Side-chain changes in a nanobody modelled against a YgiT-type zinc finger protein

The target was a YgiT-type zinc finger domain protein from Pseudomonadota.

Target sequence: MQKCEICGGREFRQEEVDDVFRVGSRYVLVEHIPATVCVQCGERSFDAATAESLRKRLNEGEQRSARKVELEVFAY

Starting nanobody, with both chains numbered sequentially: QVQLVESGGGLVQAGGSLRLSCAASGSFFVFGTVGWYRQAPGKERELVAAISSDGDTKYADSVKGRFTISRDNAKNTVYLQMNSLKPEDTAVYYCNFKLDILSVRRGGPTNYWGKGTPVTVSS

Computed backbone of the complex, before any changes:
């Protein structure tokens, strides 16, 4: 029986999630990623096919068709 | 969560070959660079070869032309094919994994080391 590696929970959902990835100096928002999400703590995991697709796309650099959003940057 | 297990080390005569394997666990293996480092007794650990998440490779000058690094993302494994081995290659070889693609939401270590696999090349 699968258990969450973080909290030990045994309930999971299949959801689409958003995440921000840092690749070198770039930040990339990826929306609608298929994921397995622990119901108890929210830890996310991606299957092998999803992880490989993310790797390929994130390593290709800037996408011409990508929508852009602005982020405020404050120094602490 | 990445765990690294090296295998394939041993004793071999000069001129011989060995293939080291580094098997990784976890869903983030494809997001990082795997490097092989080695440490001979009394010396500092040094980079031998690395292969990035994008497949780019690097080699130490002392091993170029003799060693080949490769990765199989389907098996979460990186290989170091070591040919034309010399006594100077004698060392403990360590697998290292460093994340190149980092989820901002996920904390935790971004740099992982295996326990090492000893290689001895006799003359």
């Amino acid at each position: 029986m699968q258990k969450c590696e973080i909290c030990g929970g045994r309930e999971f959902r299949q959801e689409e999630v958003d995440d921000v990835f840092r690749v070198g100096s770039r930040y990339v928002l990826v929306e609608h990623i298929p994921a397995t999400v622990c119901v108890q703590c929210g830890e996310r995991s991606f299957d092998a096919a999803t992880a490989e697709s993310l790797r390929k796309r994130l390593n290709e650099g800037e996408q011409r068709s990508a929508r852009k959003v602005e982020l405020e940057v404050f120094a602490y | 969560q990445v765990q690294l297990v090296e295998s394939g080390g041993g004793l071999v005569q000069a001129g011989g070959s060995l293939r080291l394997s580094c098997a990784a666990s976890g869903s983030f293996f494809v997001f990082g660079t795997v490097g092989w480092y080695r440490q001979a007794p009394g010396k500092e650990r040094e980079l031998v070869a690395a292969i990035s998440s994008d497949g780019d490779t690097k080699y130490a000058d002392s091993v170029k032309g003799r060693f080949t690094i490769s990765r199989d993302n389907a098996k979460n494994t990186v290989y170091l094919q070591m040919n034309s081995l010399k006594p100077e290659d004698t060392a403990v070889y360590y697998c290292n994994f460093k994340l190149d693609i980092l989820s901002v939401r996920r904390g935790g270590p971004t740099n992982y080391w295996g326990k090492g696999t000893p290689v001895t090349v006799s003359s």

Every structure and outcome described here reflects how a predictive model saw the interface, and none was measured in a laboratory.

The first trial made the change L102V in the binder's CDR3, where leucine formed a backbone hydrogen bond with the target's R22. Computed binding went up, and this design became the current lead. Valine kept the bond, and the binder's R105 gained a backbone hydrogen bond to target D19. A β-branched residue may suit the extended conformation needed to pair with this target strand.

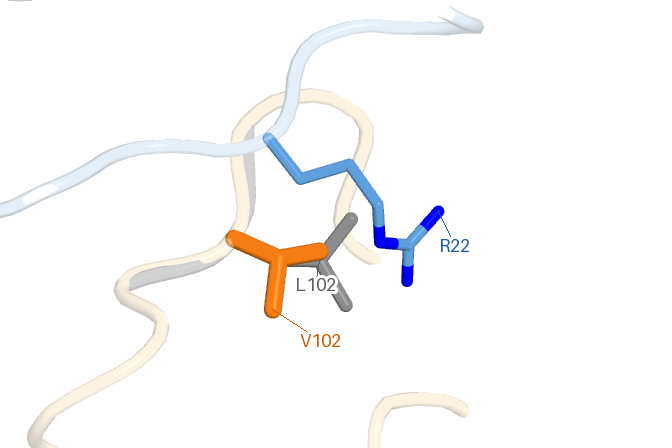
L102V beside target R22, with the old side chain gray, the new one orange and target residues blue. These views use one predicted model apiece and draw its polar contacts as dashes; the description keeps to bonds found in a majority of the models.

The second trial combined F28L in CDR1 with V104F in CDR3. F28 had rested on target F46, while V104 paired with the backbone of target V20 and packed against V20 and Y27. The pair was predicted to impair binding. F104 kept those contacts and reached target R22, but L28 had no stable partner. Either the lost aromatic contact or the added bulk could have been responsible.

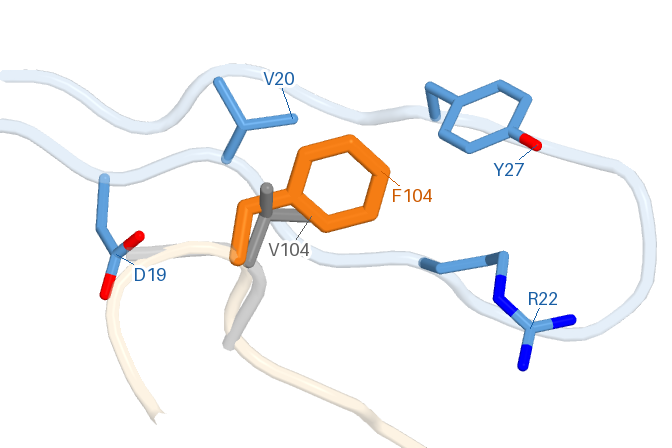
V104F with target D19, V20, R22 and Y27.

Next came S27W, at a CDR1 serine that only grazed the target's S45, F46 and A51. The predicted effect was positive, and the change was kept. Tryptophan packed on S45 and F46 and hydrogen-bonded to the backbone of target R44. Its broad ring probably covered surface beyond serine's reach, although the binder's F28 lost contact with F46.

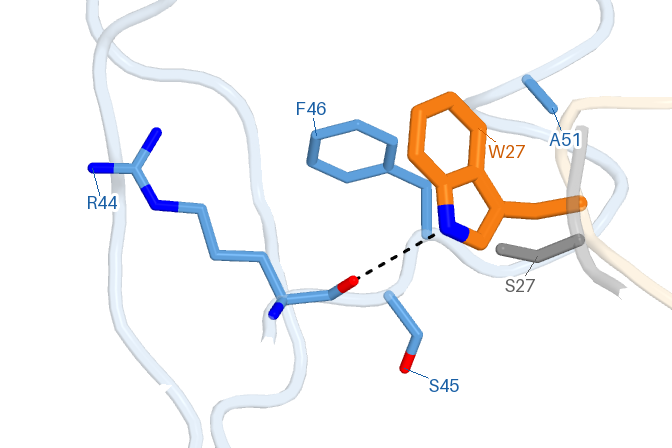
S27W with target R44, S45, F46 and A51.

D54S, in CDR2, replaced an aspartate that formed a salt bridge with target R55 and lay against N59. Computed binding scarcely moved, and the current lead stood. Serine still touched N59, and the binder's S53 gained a backbone hydrogen bond to it. The salt bridge was apparently dispensable, or its loss was offset.

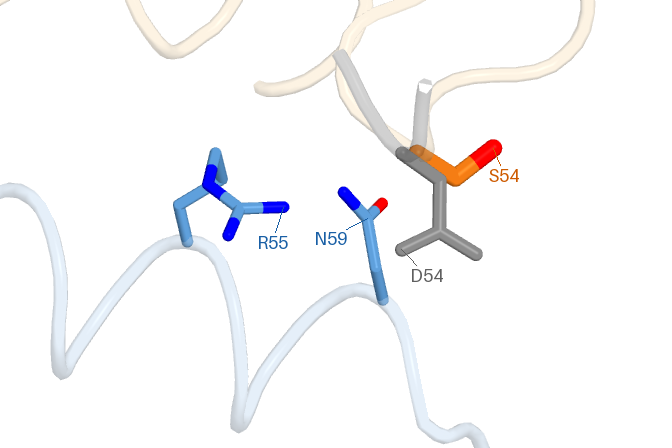
D54S with target R55 and N59.

The fifth trial joined W27F, at the new tryptophan, to S103D, at a CDR3 serine that hydrogen-bonded to target D19 and packed on F21. Together they were predicted to be harmful. Phenylalanine still covered target S45 and F46 but could not bond to R44, while D103 set a negative charge beside D19. Both were plausible costs.

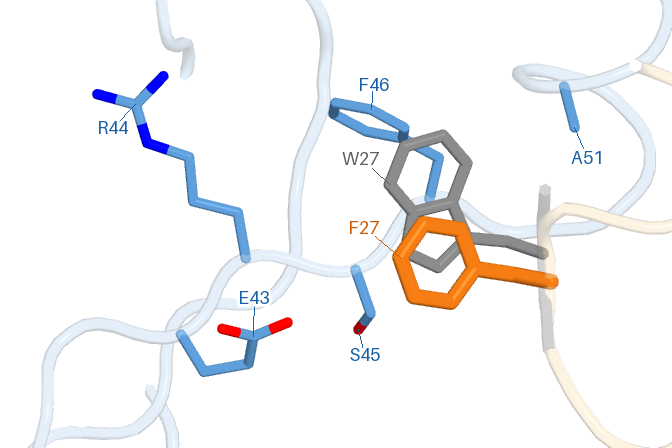
W27F with target E43, R44, S45, F46 and A51.

W27V, S53T and S103R followed, altering the same two positions and a CDR2 serine bonded to target R55 and N59. Computed binding went down. T53 preserved the serine's contacts, and R103 formed salt bridges with target D19 and E43, but V27 made no lasting contact. The new charge pairs may have been too little to replace the tryptophan.

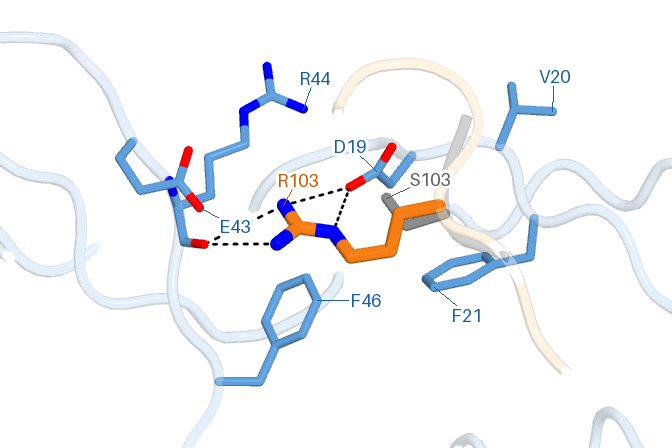
S103R with target D19, V20, F21, E43, R44 and F46.

V30M lengthened a CDR1 side chain that lay against A51 and R55 of the target helix. It was predicted to be harmless but no better, and was not retained. Methionine also reached target E52, an extra contact that seemed to add little.

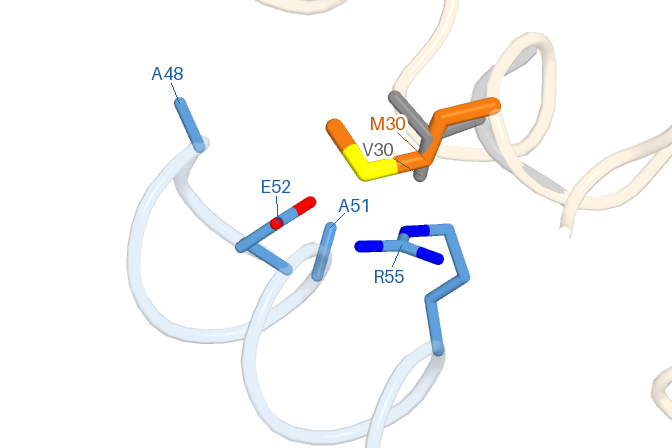
V30M with target A48, A51, E52 and R55.

The eighth trial made R105Y and G107K in CDR3. R105 had bonded through its backbone to target D19 and packed against the like-charged R44, whereas G107 had no regular partner. The combination was predicted to improve binding and became the current lead. Y105 lay on D19, and K107 on target I6. Relief of repulsion and the added packing could each have helped.

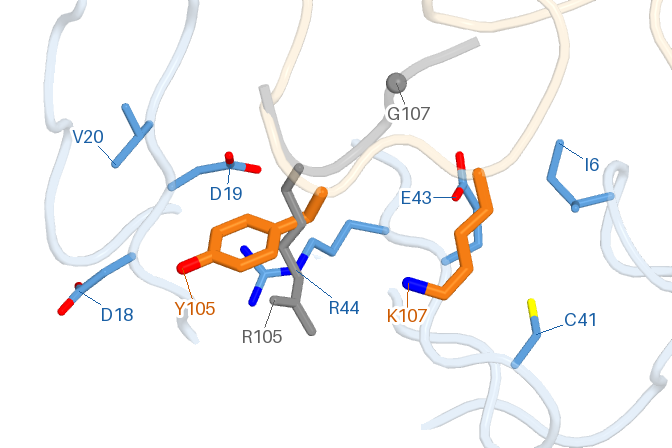
R105Y and G107K with target I6, D19, E43 and R44, among others.

G26V, D54S and V104I were then applied together. G26, in CDR1, had brushed target E5, D54 touched N59, and V104 lay on V20 and Y27. Computed binding went up, and all three were carried forward. V26 made no steady contact, while S54 and I104 kept their predecessors' partners. Elsewhere, binder F28 settled on E5, S53 added a backbone bond to N59, and framework N73 bonded to target E52. The gain may have come from these small adjustments, but could not be assigned to one change.

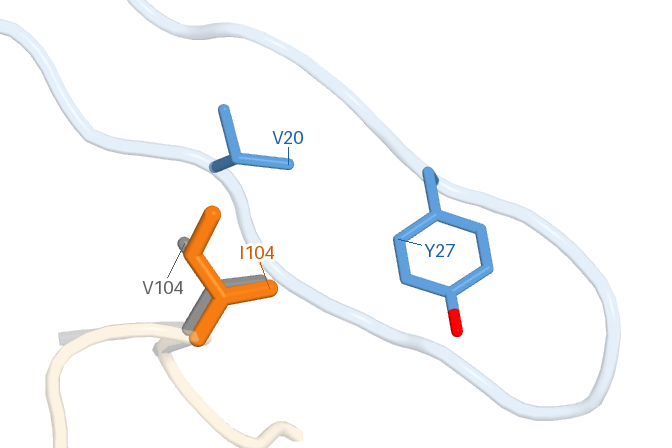
V104I with target V20 and Y27.

The tenth trial made S103D alone, at the serine bonded to target D19. Its predicted effect was negative. Aspartate still packed on target F21, but traded the hydrogen bond for a close approach between like charges. Binder R106 also lost its salt bridge with target E5. Repulsion from D19 was a likely cause, and may have contributed in the fifth trial too.

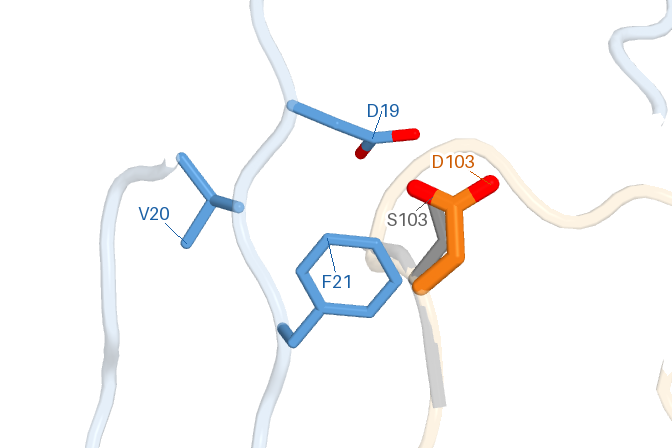
S103D with target D19, V20 and F21.

V102M, S103R and R106K altered three CDR3 residues: the valine paired with target R22, the serine bonded to D19, and an arginine that formed salt bridges with E5 and E43. Computed binding went down sharply. M102 kept the backbone bond, and R103 paired with D19 and E43 but pressed against the target's positive R44. K106 barely reached E43, suggesting that charge alone could not substitute for arginine's length and forked tip.

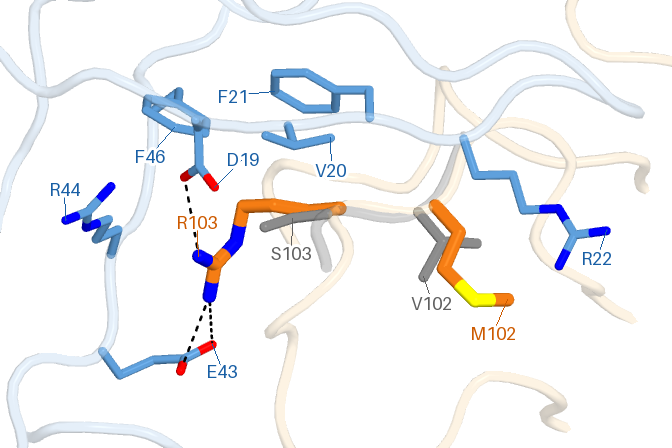
S103R and V102M with target D19, F21, R22, E43 and R44, among others.

Y105F removed the hydroxyl from the tyrosine lying on target D19. The predicted effect was neutral, and the current lead kept its tyrosine. Phenylalanine packed in the same way, so the hydroxyl seemed unimportant.

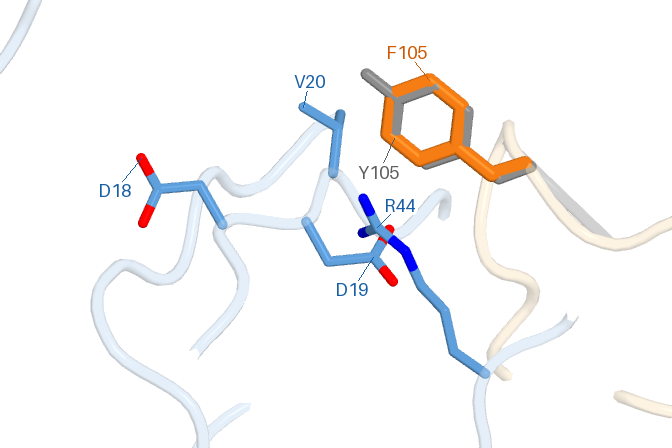
Y105F with target D18, D19, V20 and R44.

The thirteenth trial comprised W27L, R106G and P109H. W27 had covered target S45 and F46, R106 had bridged E5 and E43, and P109 in CDR3 had no steady partner. The set was predicted to be very harmful. L27 touched E5 instead, G106 made neither salt bridge, and H109 stayed clear of the target. Losing both the aromatic packing and the charge pairs probably explained much of the decline.

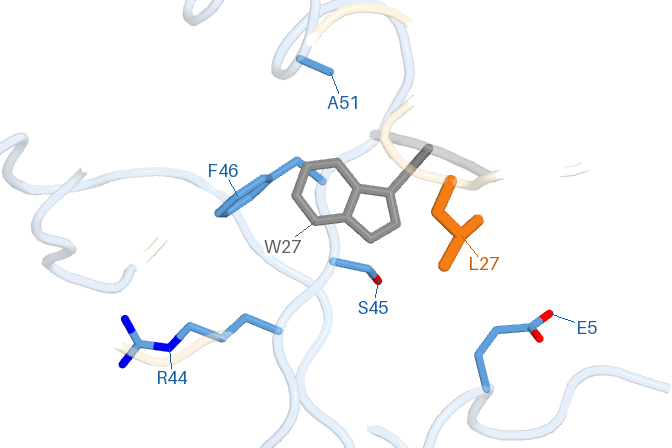
W27L with target E5, R44, S45, F46 and A51.

V102L, R106I and P109A restored the original leucine opposite target R22 and again replaced the bridging arginine and the unpartnered proline. A large fall in computed binding resulted. L102 kept its backbone bond, but neither I106 nor A109 engaged the target. With W27 intact, suspicion fell on the lost salt bridges, although the reversal at 102 and the missing proline might also have mattered.

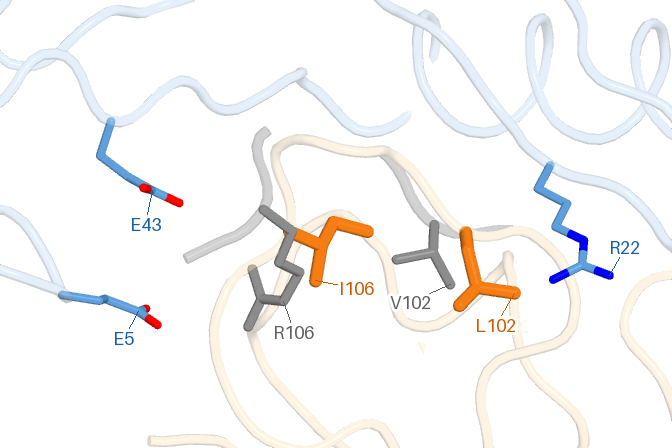
V102L and R106I with target E5, R22 and E43.

The next trial made F28K, I101Y and Y112F. F28 had packed on target E5 and Y112 had hydrogen-bonded to it, while I101 in CDR3 nestled among F21, V23, R55 and L58. These changes were predicted to impair binding severely. K28 formed a salt bridge with E5, but F112 lost its contact. Y101 left F21 and bonded to target N59, which binder S53 no longer held by its side chain. Tyrosine may have fitted this largely hydrophobic site poorly.

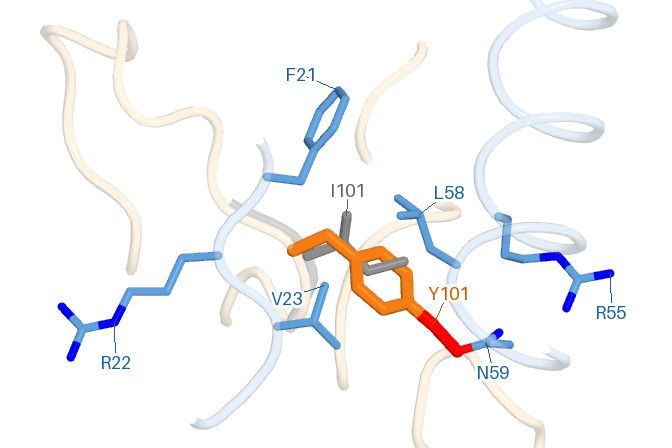
I101Y with target F21, R22, V23, R55, L58 and N59.

F31Y added a hydroxyl to a CDR1 ring packed against A51, L54 and R55 of the target helix. Computed binding went down. Tyrosine bonded to the backbone of A51 but lost L54, which suggested that nonpolar packing was worth more here than a hydrogen bond.

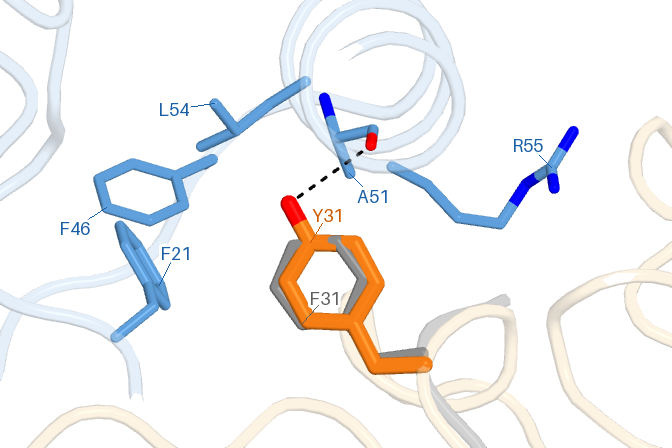
F31Y with target F21, F46, A51, L54 and R55.

K58D, at a CDR2 lysine with no consistent target contact, was combined with I101Y in the hydrophobic site and S103V beside target D19. The predicted effect was strongly negative. D58 made no contact either. Y101 lost target F21 and R55 and bonded to N59 as binder S53 let go of it, and V103 lacked serine's bond to D19. Either CDR3 change could have been costly.

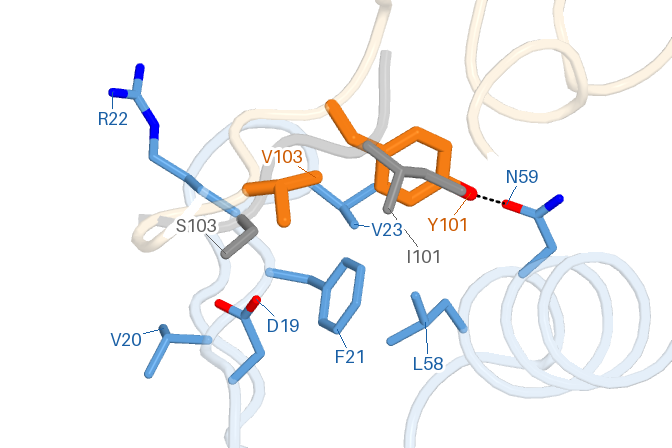
I101Y and S103V with target D19, F21, V23, L58 and N59, among others.

S103F and Y112N replaced the hydroxyl-bearing residues bonded to target D19 and E5, respectively. They were predicted to impair binding greatly. F103 packed on target F21 without bonding to D19, and N112 was presumably too short to reach E5. The costs of the two lost bonds could not be separated.

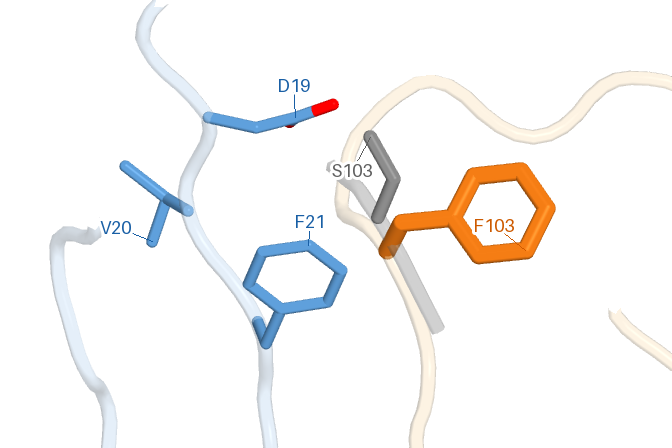
S103F with target D19, V20 and F21.

The nineteenth trial made S54R, at the serine touching target N59, and I101K, at the isoleucine among F21, V23, R55 and L58. Computed binding dropped steeply. The binder shifted on the target, and neither new residue held a contact. Lysine probably suited the hydrophobic site badly, and either positive charge might have been repelled by R55.

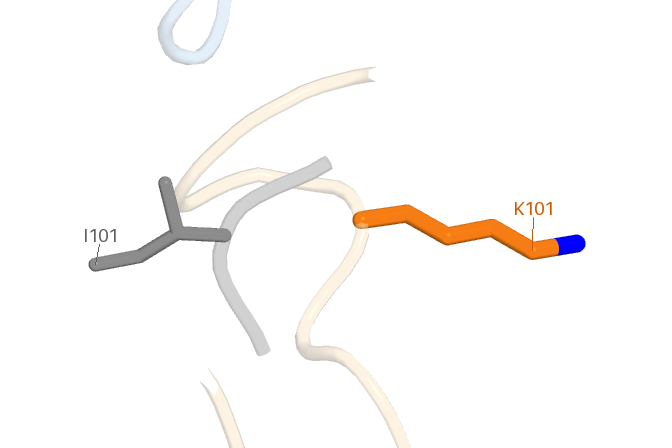
I101K, with the old binder laid onto the new pose and no target residue close enough to be drawn.

The best design overall was that of the ninth trial, carrying G26V, S27W, D54S, L102V, V104I, R105Y and G107K. Its interface was modelled with confidence, and its predicted binding was far better than that of the starting nanobody.

Final sequence: QVQLVESGGGLVQAGGSLRLSCAASVWFFVFGTVGWYRQAPGKERELVAAISSSGDTKYADSVKGRFTISRDNAKNTVYLQMNSLKPEDTAVYYCNFKLDIVSIYRKGPTNYWGKGTPVTVSS

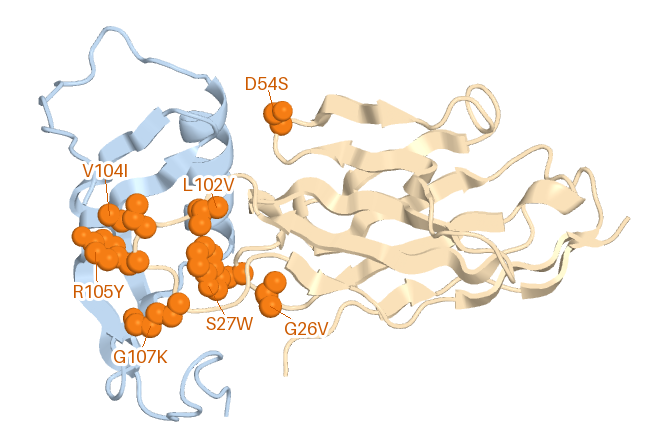
The final complex, with the target pale blue, the binder pale orange and side chains that differ from the start as orange spheres.

The predictions favored a CDR3 paired with the target's strand at V20 and R22, with valine at binder position 102, valine or isoleucine at 104, and a small, uncharged hydrogen-bonding serine at 103 beside target D19. They favored nonpolar packing from binder F31 and I101 against the target's helix and adjoining strand, tryptophan at 27 over target S45 and F46, and a hydroxyl at 53 for target N59. The target's acidic E5 and E43 were served by binder R106, K107 and Y112, while either tyrosine or phenylalanine sufficed at 105. The predictions argued against an acid at 103 and a hydroxyl on the ring at 31. Less certainly, since these changes came only in combinations, they disfavored bulky residues at 103, tyrosine or lysine at 101, smaller residues at 27, and the loss of R106 or Y112.